# Pairing a minibinder with a strand of a GntR-type protein

The target was an HTH gntR-type domain-containing protein from an unclassified Micromonospora, and the starting design was an 87-residue minibinder.

Target sequence: MPTPHYGQPRYRTIADELRQRIEGGIIPPGSLLPAESALTAEFRASRGTIRQAIAALREAGLAATEHGRGTYAVAASLGDGSHVEVRRQQVPADGRLSLLFGLEEGAMLVEHEEVKRRGDYVESVVRTYRRST

Starting design: NVVAEKEKGGISQVVSIKSVEEKKDGYNVELEALFTFPDKNGNLIVNISPKYFPIKKKGAEKKLEKKIKKFAKDSWKKAEKIKKAFQ

A model of the two together, with the target as the first chain:
């Protein structure tokens, strides 16, 4: 077992643990991180400390916050100056998707969306659709 | 406007032009590849759209043809990886 890391600020220890979960696949890219309240309970840390840890993850490019949706794990940089943001959500089927799935228009589908960015622009979008049941 | 189709190994690909925007010096063309994986649990459809695809006016038809072929090939490889990830 590794030796405890003394002298490190608490928020950095927490960020390192969350980073390992993200990089190790326990928190997959595109999935939500636990809510702040769950994290304060798990780590026995203040909300301020948890917010600092999440900010460190965002600065490292490992998390992103979307207003009204929460904080998501982000795929690591691809080493070519690009990165992929992943989102999973339910969306109503449009006319084309409903026809392809044999469903009524408006039937709910699970959408996995990958957005590849390079610098300030979106390079590509990949959307994968499945039935919700 | 379908511009390429391919079916192989249980994967169906349709490549389409979604939009063409004329610019002073050329066109910005939006391409789309739609993949269908027909099997019993194959309620999987993959849509791949590059967001930026500029074509200059001089030689535009030939340049677009080359980009469509490259896009079809590249998107096919990506769809195979996605299929493995969801199977």
């Amino acid at each position: 077992m590794p030796t405890p890391h003394y002298g490190q600020p608490r928020y950095r220890t927490i960020a390192d643990e969350l980073r390992q979960r993200i990089e190790g696949g326990i928190i997959p890219p595109g999935s939500l991180l636990p809510a702040e309240s769950a994290l304060t309970a798990e780590f026995r840390a203040s909300r301020g400390t948890i917010r600092q840890a999440i900010a460190a993850l965002r600065e490292a490019g490992l998390a992103a916050t979307e207003h009204g949706r929460g904080t998501y794990a982000v795929a690591a940089s691809l080493g070519d100056g690009s990165h992929v943001e992943v989102r999973r959500q339910q969306v109503p089927a449009d006319g084309r998707l409903s026809l392809l799935f044999g469903l009524e228009e408006g039937a709910m589908l699970v959408e996995h969306e990958e957005v590849k960015r390079r610098g300030d622009y979106v390079e590509s979008v990949v959307r994968t659709y499945r039935r919700s049941t | 406007n379908v511009v390429a189709e391919k079916e192989k190994g249980g994967i169906s690909q349709v490549v389409s032009i979604k939009s063409v925007e004329e610019k002073k010096d050329g066109y910005n063309v939006e391409l789309e590849a739609l993949f269908t994986f027909p099997d019993k649990n194959g309620n999987l459809i993959v849509n791949i759209s590059p967001k930026y695809f500029p074509i200059k006016k001089k030689g535009a038809e030939k340049k677009l043809e080359k980009k469509i072929k490259k896009f079809a090939k590249d998107s096919w490889k990506k769809a195979e990886k996605i299929k493995k990830a969801f199977q």

The binder laid its fourth strand alongside a target strand, with backbone hydrogen bonds joining binder I45, N47, S49 and K51 to target Y129, R127, V125 and E123, respectively. Binder E32, L34, N43 and I45 reached a helical patch formed by target R96, L100 and F101, while I82 and F86 on the binder's helix rested against target T128.

All structures and binding effects described here were computed and would need to be confirmed by experiment. Each mutant was made from, and compared with, the best design so far, called the baseline.

## 1. V46K

Binder V46, in the pairing strand, lay against target T128. Lysine here was predicted to weaken binding, and the mutant could not be placed reliably on the target. Valine's branched side chain favors strands, and a flexible, charged replacement may have supported this one less well.

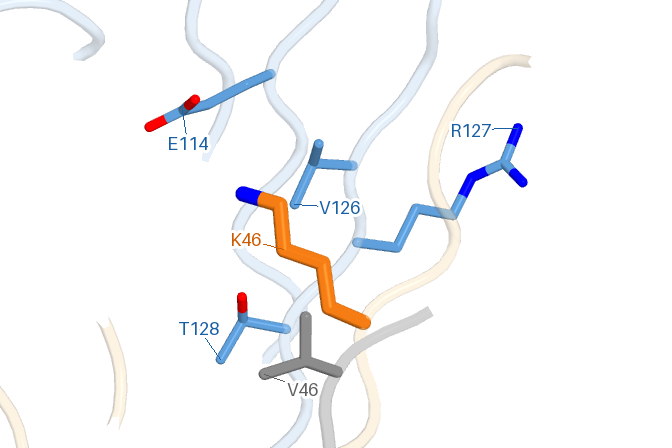
V46K overlaid on the baseline pose near target E114, V126, R127 and T128, with the old side chain gray, the new one orange and target residues blue. Throughout, dashed lines are the polar contacts of just the one model drawn; the text counts only contacts that most of the models share.

## 2. E32D and I45L

E32, on the binder's third strand, formed a salt bridge with target R96, and I45 nestled against target L100, F101 and Y129. With both edited, predicted affinity fell and the binding geometry became uncertain. Aspartate keeps the charge but shortens the reach, while leucine keeps the volume but moves the branch point. Either change could have been responsible.

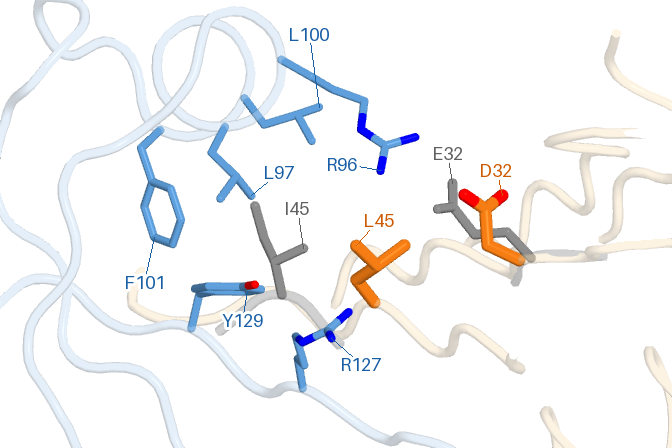
I45L and E32D superposed on the baseline pose, with target R96, L97, L100, F101, R127 and Y129.

## 3. I45R

This mutant changed only binder I45, the residue against target L100, F101 and Y129. It was predicted to bind more weakly, with no dependable placement. A charged guanidinium group was probably a poor match for these largely nonpolar neighbors.

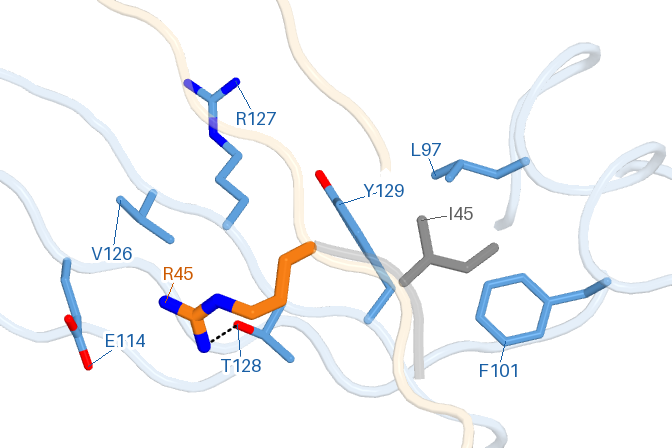
I45R with target L97, F101, Y129 and nearby strand residues.

## 4. I45W and S49R

Here the edit at I45, beside the same nonpolar patch, was joined by one at binder S49, whose backbone bonded to target V125. The modelled interaction got weaker, and no convincing complex emerged. Tryptophan may have been too bulky, although arginine could also have contributed.

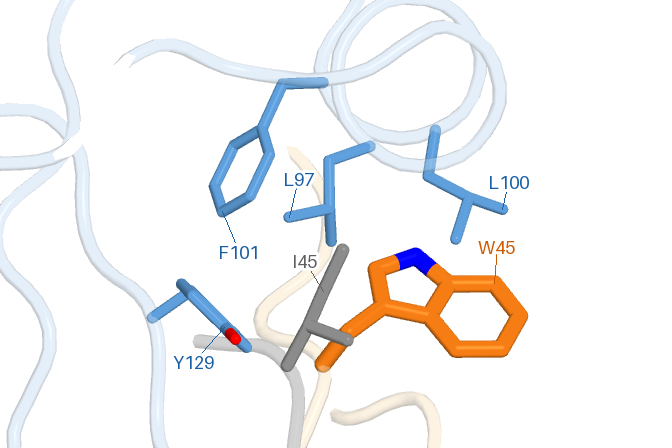
I45W overlaid on the baseline pose among target L97, L100, F101 and Y129.

## 5. S49D and F86Y

Binder S49 paired with target V125, and F86, near the end of the binder's helix, touched target T128 and R130. These edits were expected to reduce affinity and left the pose in doubt. Aspartate is a poor strand former, and tyrosine adds a hydroxyl that needs water or a bonding partner, but their effects could not be separated.

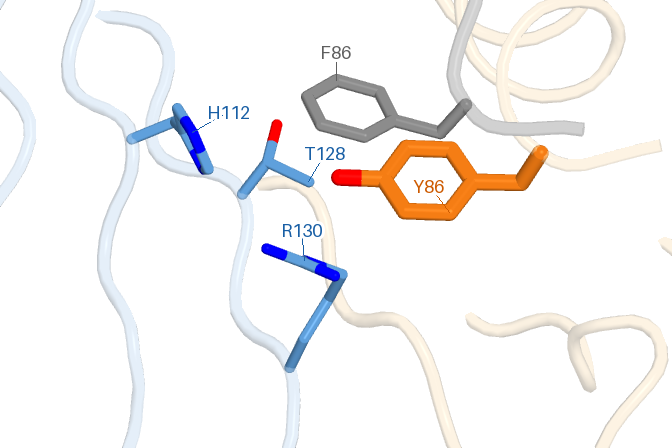
F86Y superposed on the baseline pose beside target H112, T128 and R130.

## 6. E32R and F86L

Binder E32 supplied the salt bridge to target R96, while F86 set its ring against target T128 and R130. Predicted affinity dropped, and the mutant found no well-defined position. Facing R96 with another arginine, or losing the broad aromatic surface, could explain the decline.

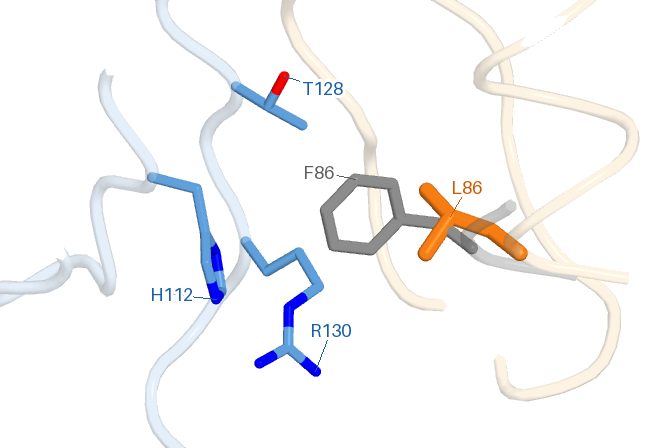
F86L overlaid on the baseline pose near target H112, T128 and R130.

## 7. L34E and I82V

L34, on the binder's third strand, leaned on target R96, and helix residue I82 met target T128. The pair was predicted to weaken binding, and no trustworthy arrangement resulted. Although glutamate could in principle attract R96, both edits removed nonpolar surface, which may have mattered more.

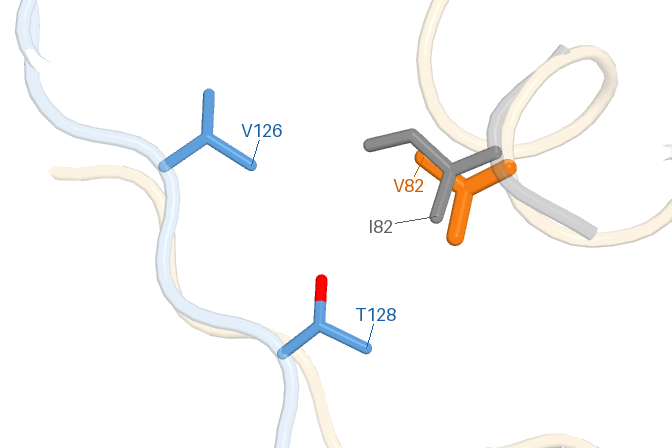
I82V superposed on the baseline pose with target V126 and T128.

## 8. N47T and E65K

Binder N47 shared a backbone hydrogen bond with target R127, whereas helix residue E65 had no persistent target contact. This mutant was predicted to bind far more tightly and became the baseline.

T47 kept the backbone bond, and K65 likewise made no lasting contact. Elsewhere, binder L34 gained a contact with target L100, and binder K78 formed a salt bridge with target E114. Threonine favors strands more than asparagine does and may have steadied the pairing edge, but an indirect effect of the charge reversal could not be excluded.

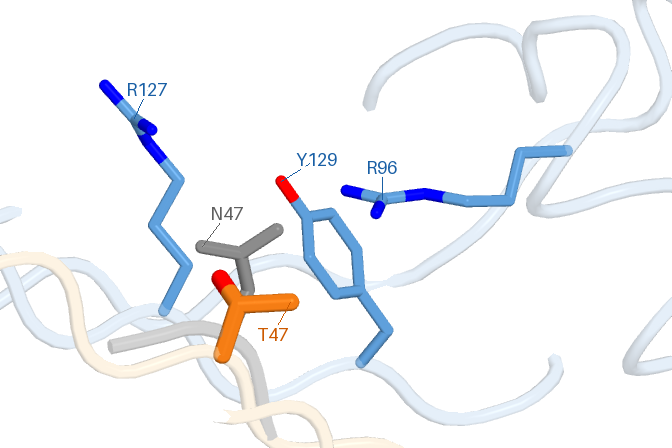
N47T with target R96, R127 and Y129.

## 9. E32L and N43Q

In the new baseline, binder E32 still paired with target R96, and N43 hydrogen-bonded to the backbone of target L100. The modelled interaction became much weaker, with no reliable pose. Leucine cannot form a salt bridge, and glutamine's extra methylene may have misplaced the amide, so both polar links were at risk.

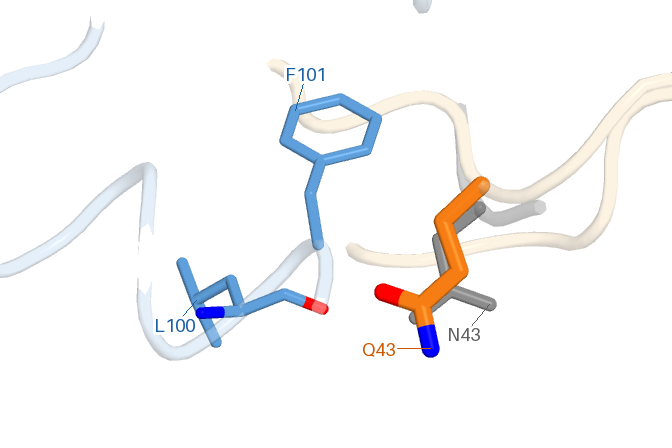
N43Q overlaid on the baseline pose beside target L100 and F101.

## 10. D39Y and I45N

D39, on the binder's third strand, only grazed target R130, while I45 remained against target L100, F101 and Y129. Predicted affinity fell sharply, and the binder's placement was unresolved. A small polar residue facing the nonpolar patch was a plausible cause, though D39Y was never assessed alone.

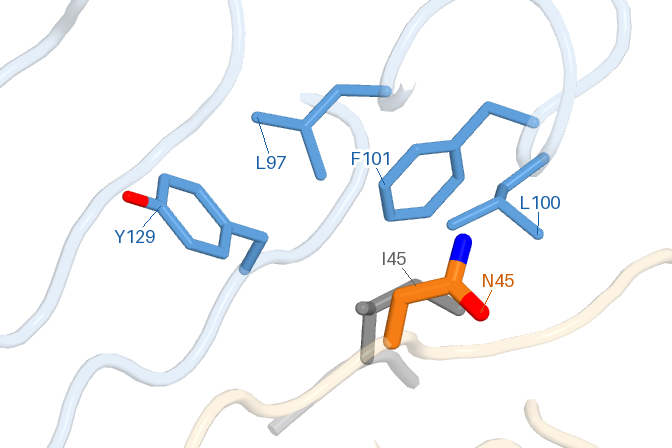
I45N superposed on the baseline pose among target L97, L100, F101 and Y129.

## 11. L44V and I82P

Binder L44 rested on target T128 and R130, and I82 by now only brushed target V126 and T128. The mutant was predicted to bind more weakly.

V44 made just glancing contact with T128, Y129 and R130, and P82 stayed marginal. The hydrogen bonds from binder N43 to target L100 and from binder K51 to target E123 disappeared. Valine's shorter reach or proline's disruption of the helix may have loosened the interface.

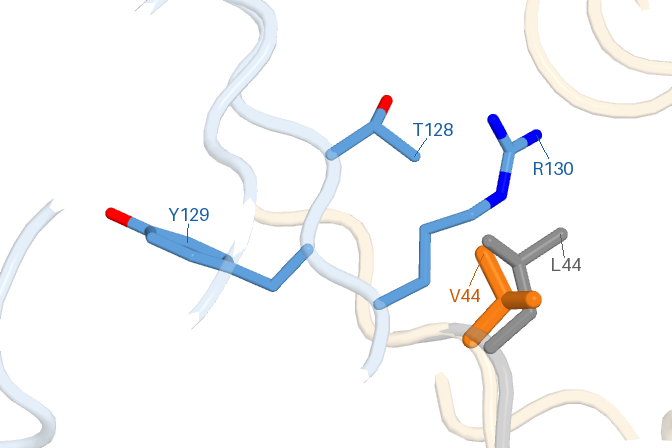
L44V with target T128, Y129 and R130.

## 12. E32K and I45M

These edits again addressed the binder's salt bridge to target R96 and its contact with target L100, F101 and Y129. They were expected to reduce affinity greatly, and no credible docking was found. Lysine probably repelled R96, and methionine, though hydrophobic, lacks isoleucine's compact branched shape. Their shares of the loss remained unknown.

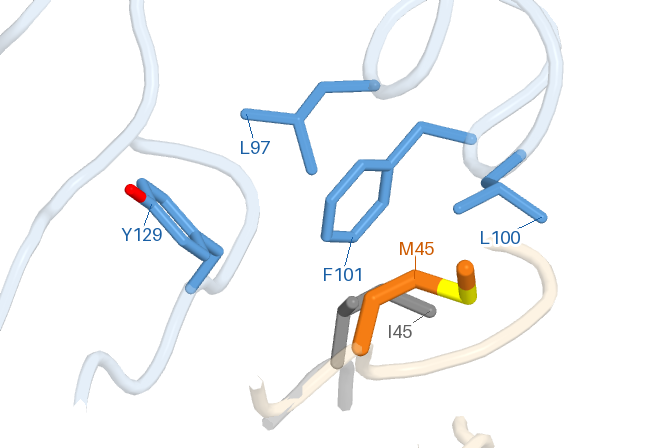
I45M overlaid on the baseline pose among target L97, L100, F101 and Y129.

## 13. L44F

Binder L44, lying against target T128 and R130, was changed on its own. Phenylalanine was predicted to weaken binding markedly and left the pose undetermined. Taken with the valine mutant, this suggested that the site suited leucine's particular size and shape.

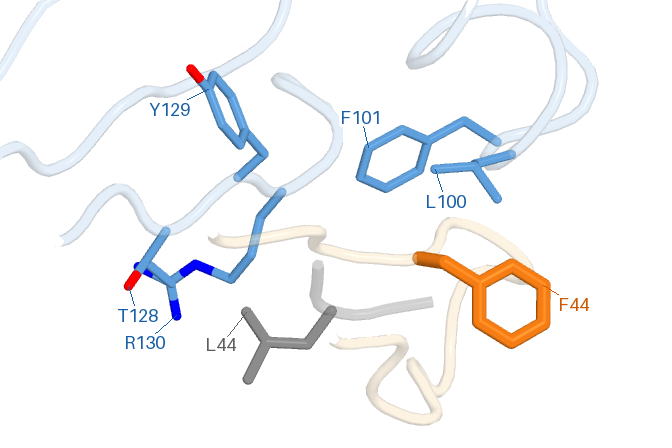
L44F superposed on the baseline pose near target L100, F101, T128, Y129 and R130.

## 14. S49I and K58P

Binder S49 bonded through its backbone to target V125, and K58 sat in a loop with no consistent target contact. Predicted affinity rose steeply, and both edits entered the baseline.

The binder shifted on the target. I49 now lay against target V126, while P58 made no sustained contact. Binder L44 left T128 and R130 for L100 and F101, I45 moved onto R130, and N43 lost its bond to L100. This pattern suggested that the strand had slipped by one residue. Unlike the arginine and aspartate tried earlier, isoleucine offered V126 a branched hydrophobic partner, although loop stiffening by proline may also have helped.

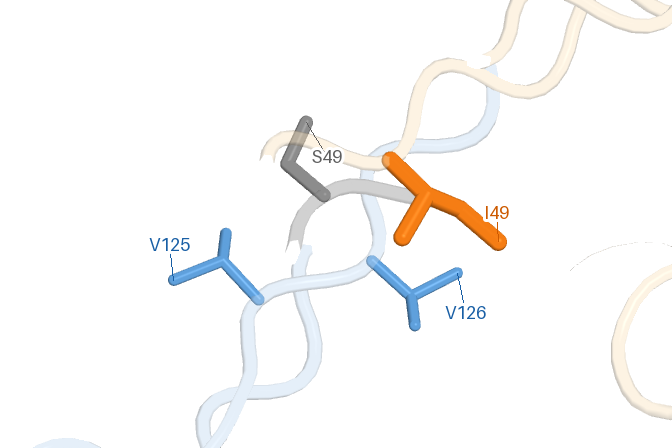
S49I with target V125 and V126.

## 15. P50N

In the shifted pose, binder P50 pressed against target V125. Asparagine was predicted to strengthen binding, and this edit was carried forward too.

N50 formed a backbone hydrogen bond with V125. Binder Y52 gained a contact with target V122 and a backbone bond to E123, and binder K78 made a salt bridge with target E114, while binder I48 lost contact with target Y129. Proline lacks a backbone NH, so removing it probably let the pairing extend. The benefit may have owed little to asparagine's side chain.

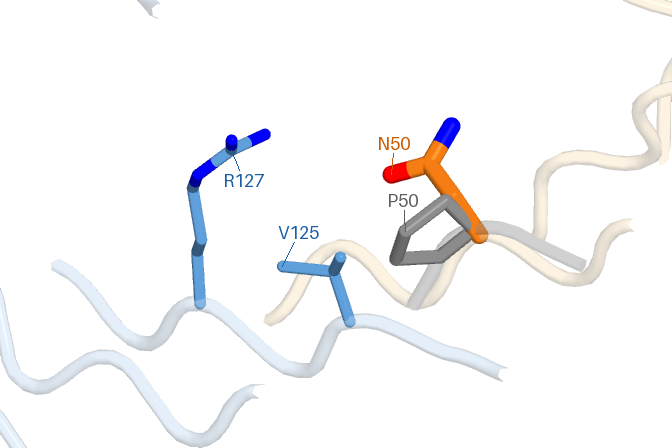
P50N beside target V125 and R127, with the previous binder overlaid on the new pose.

## 16. I45P

Binder I45 now rested against target R130. With proline in its place, the modelled interaction got weaker, so the baseline was retained.

P45 only skimmed target F101 and Y129. Binder F86 gained a contact with R130, but L44 lost both L100 and F101. Proline's constrained backbone probably distorted the strand and drew its neighbor off the patch.

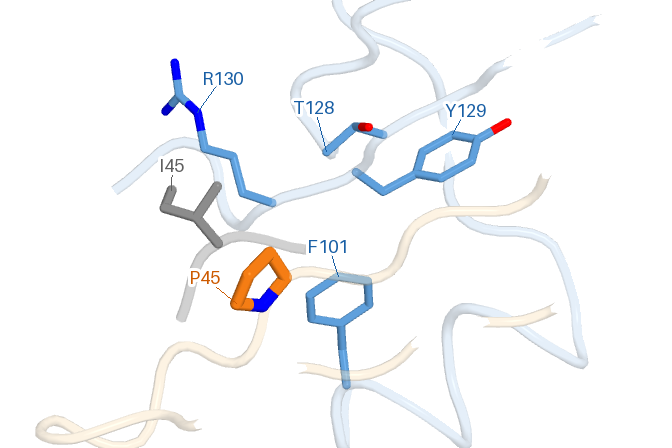
I45P with target F101, T128, Y129 and R130.

## The resulting design

The best design was mutant 15, carrying N47T, S49I, P50N, K58P and E65K. It was predicted to bind far more tightly than the starting design, through a confidently modelled interface.

Final sequence: NVVAEKEKGGISQVVSIKSVEEKKDGYNVELEALFTFPDKNGNLIVTIINKYFPIKKPGAEKKLKKKIKKFAKDSWKKAEKIKKAFQ

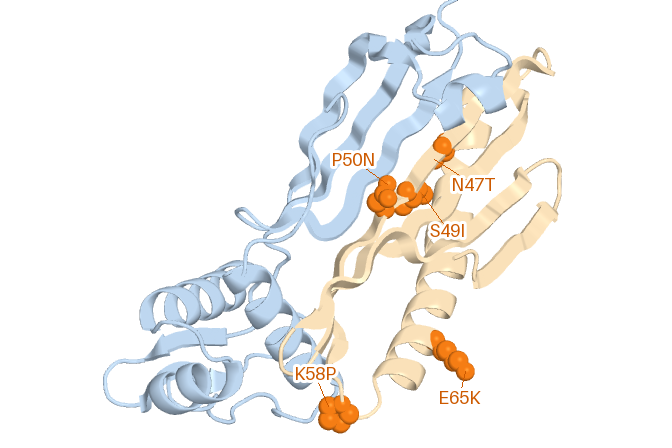
The whole final complex, with the target pale blue, the binder pale orange and side chains that differ from the start shown as orange spheres.

## What this target wants from a binder

The predictions favored an unbroken pairing strand. In the final pose, binder V46, I48, N50 and Y52 made backbone bonds to target Y129, R127, V125 and E123. Branched side chains suited the positions between them: I45 against R130, T47 hydrogen-bonding to T128, and I49 against V126. Aromatic Y52 also covered V122.

The helical patch drew aliphatic side chains, with binder L44 and V46 against target L100 and F101, and L34 against R96 and L100. Complementary charges flanked the strand, pairing binder E32 with target R96 and binder K78 with target E114, while binder F86 covered target T128. Binder K18 remained near the like-charged R96, an untested possible liability.

The predictions argued against proline at 45 or 50 and, in the earlier pose, against positive charge at 45 or 46 and an aromatic ring at 44. Every mutant that replaced E32 also lost predicted affinity, always alongside another edit. The favored design therefore kept that glutamate, compact nonpolar residues over L100 and F101, and a backbone free to hydrogen-bond along the target strand.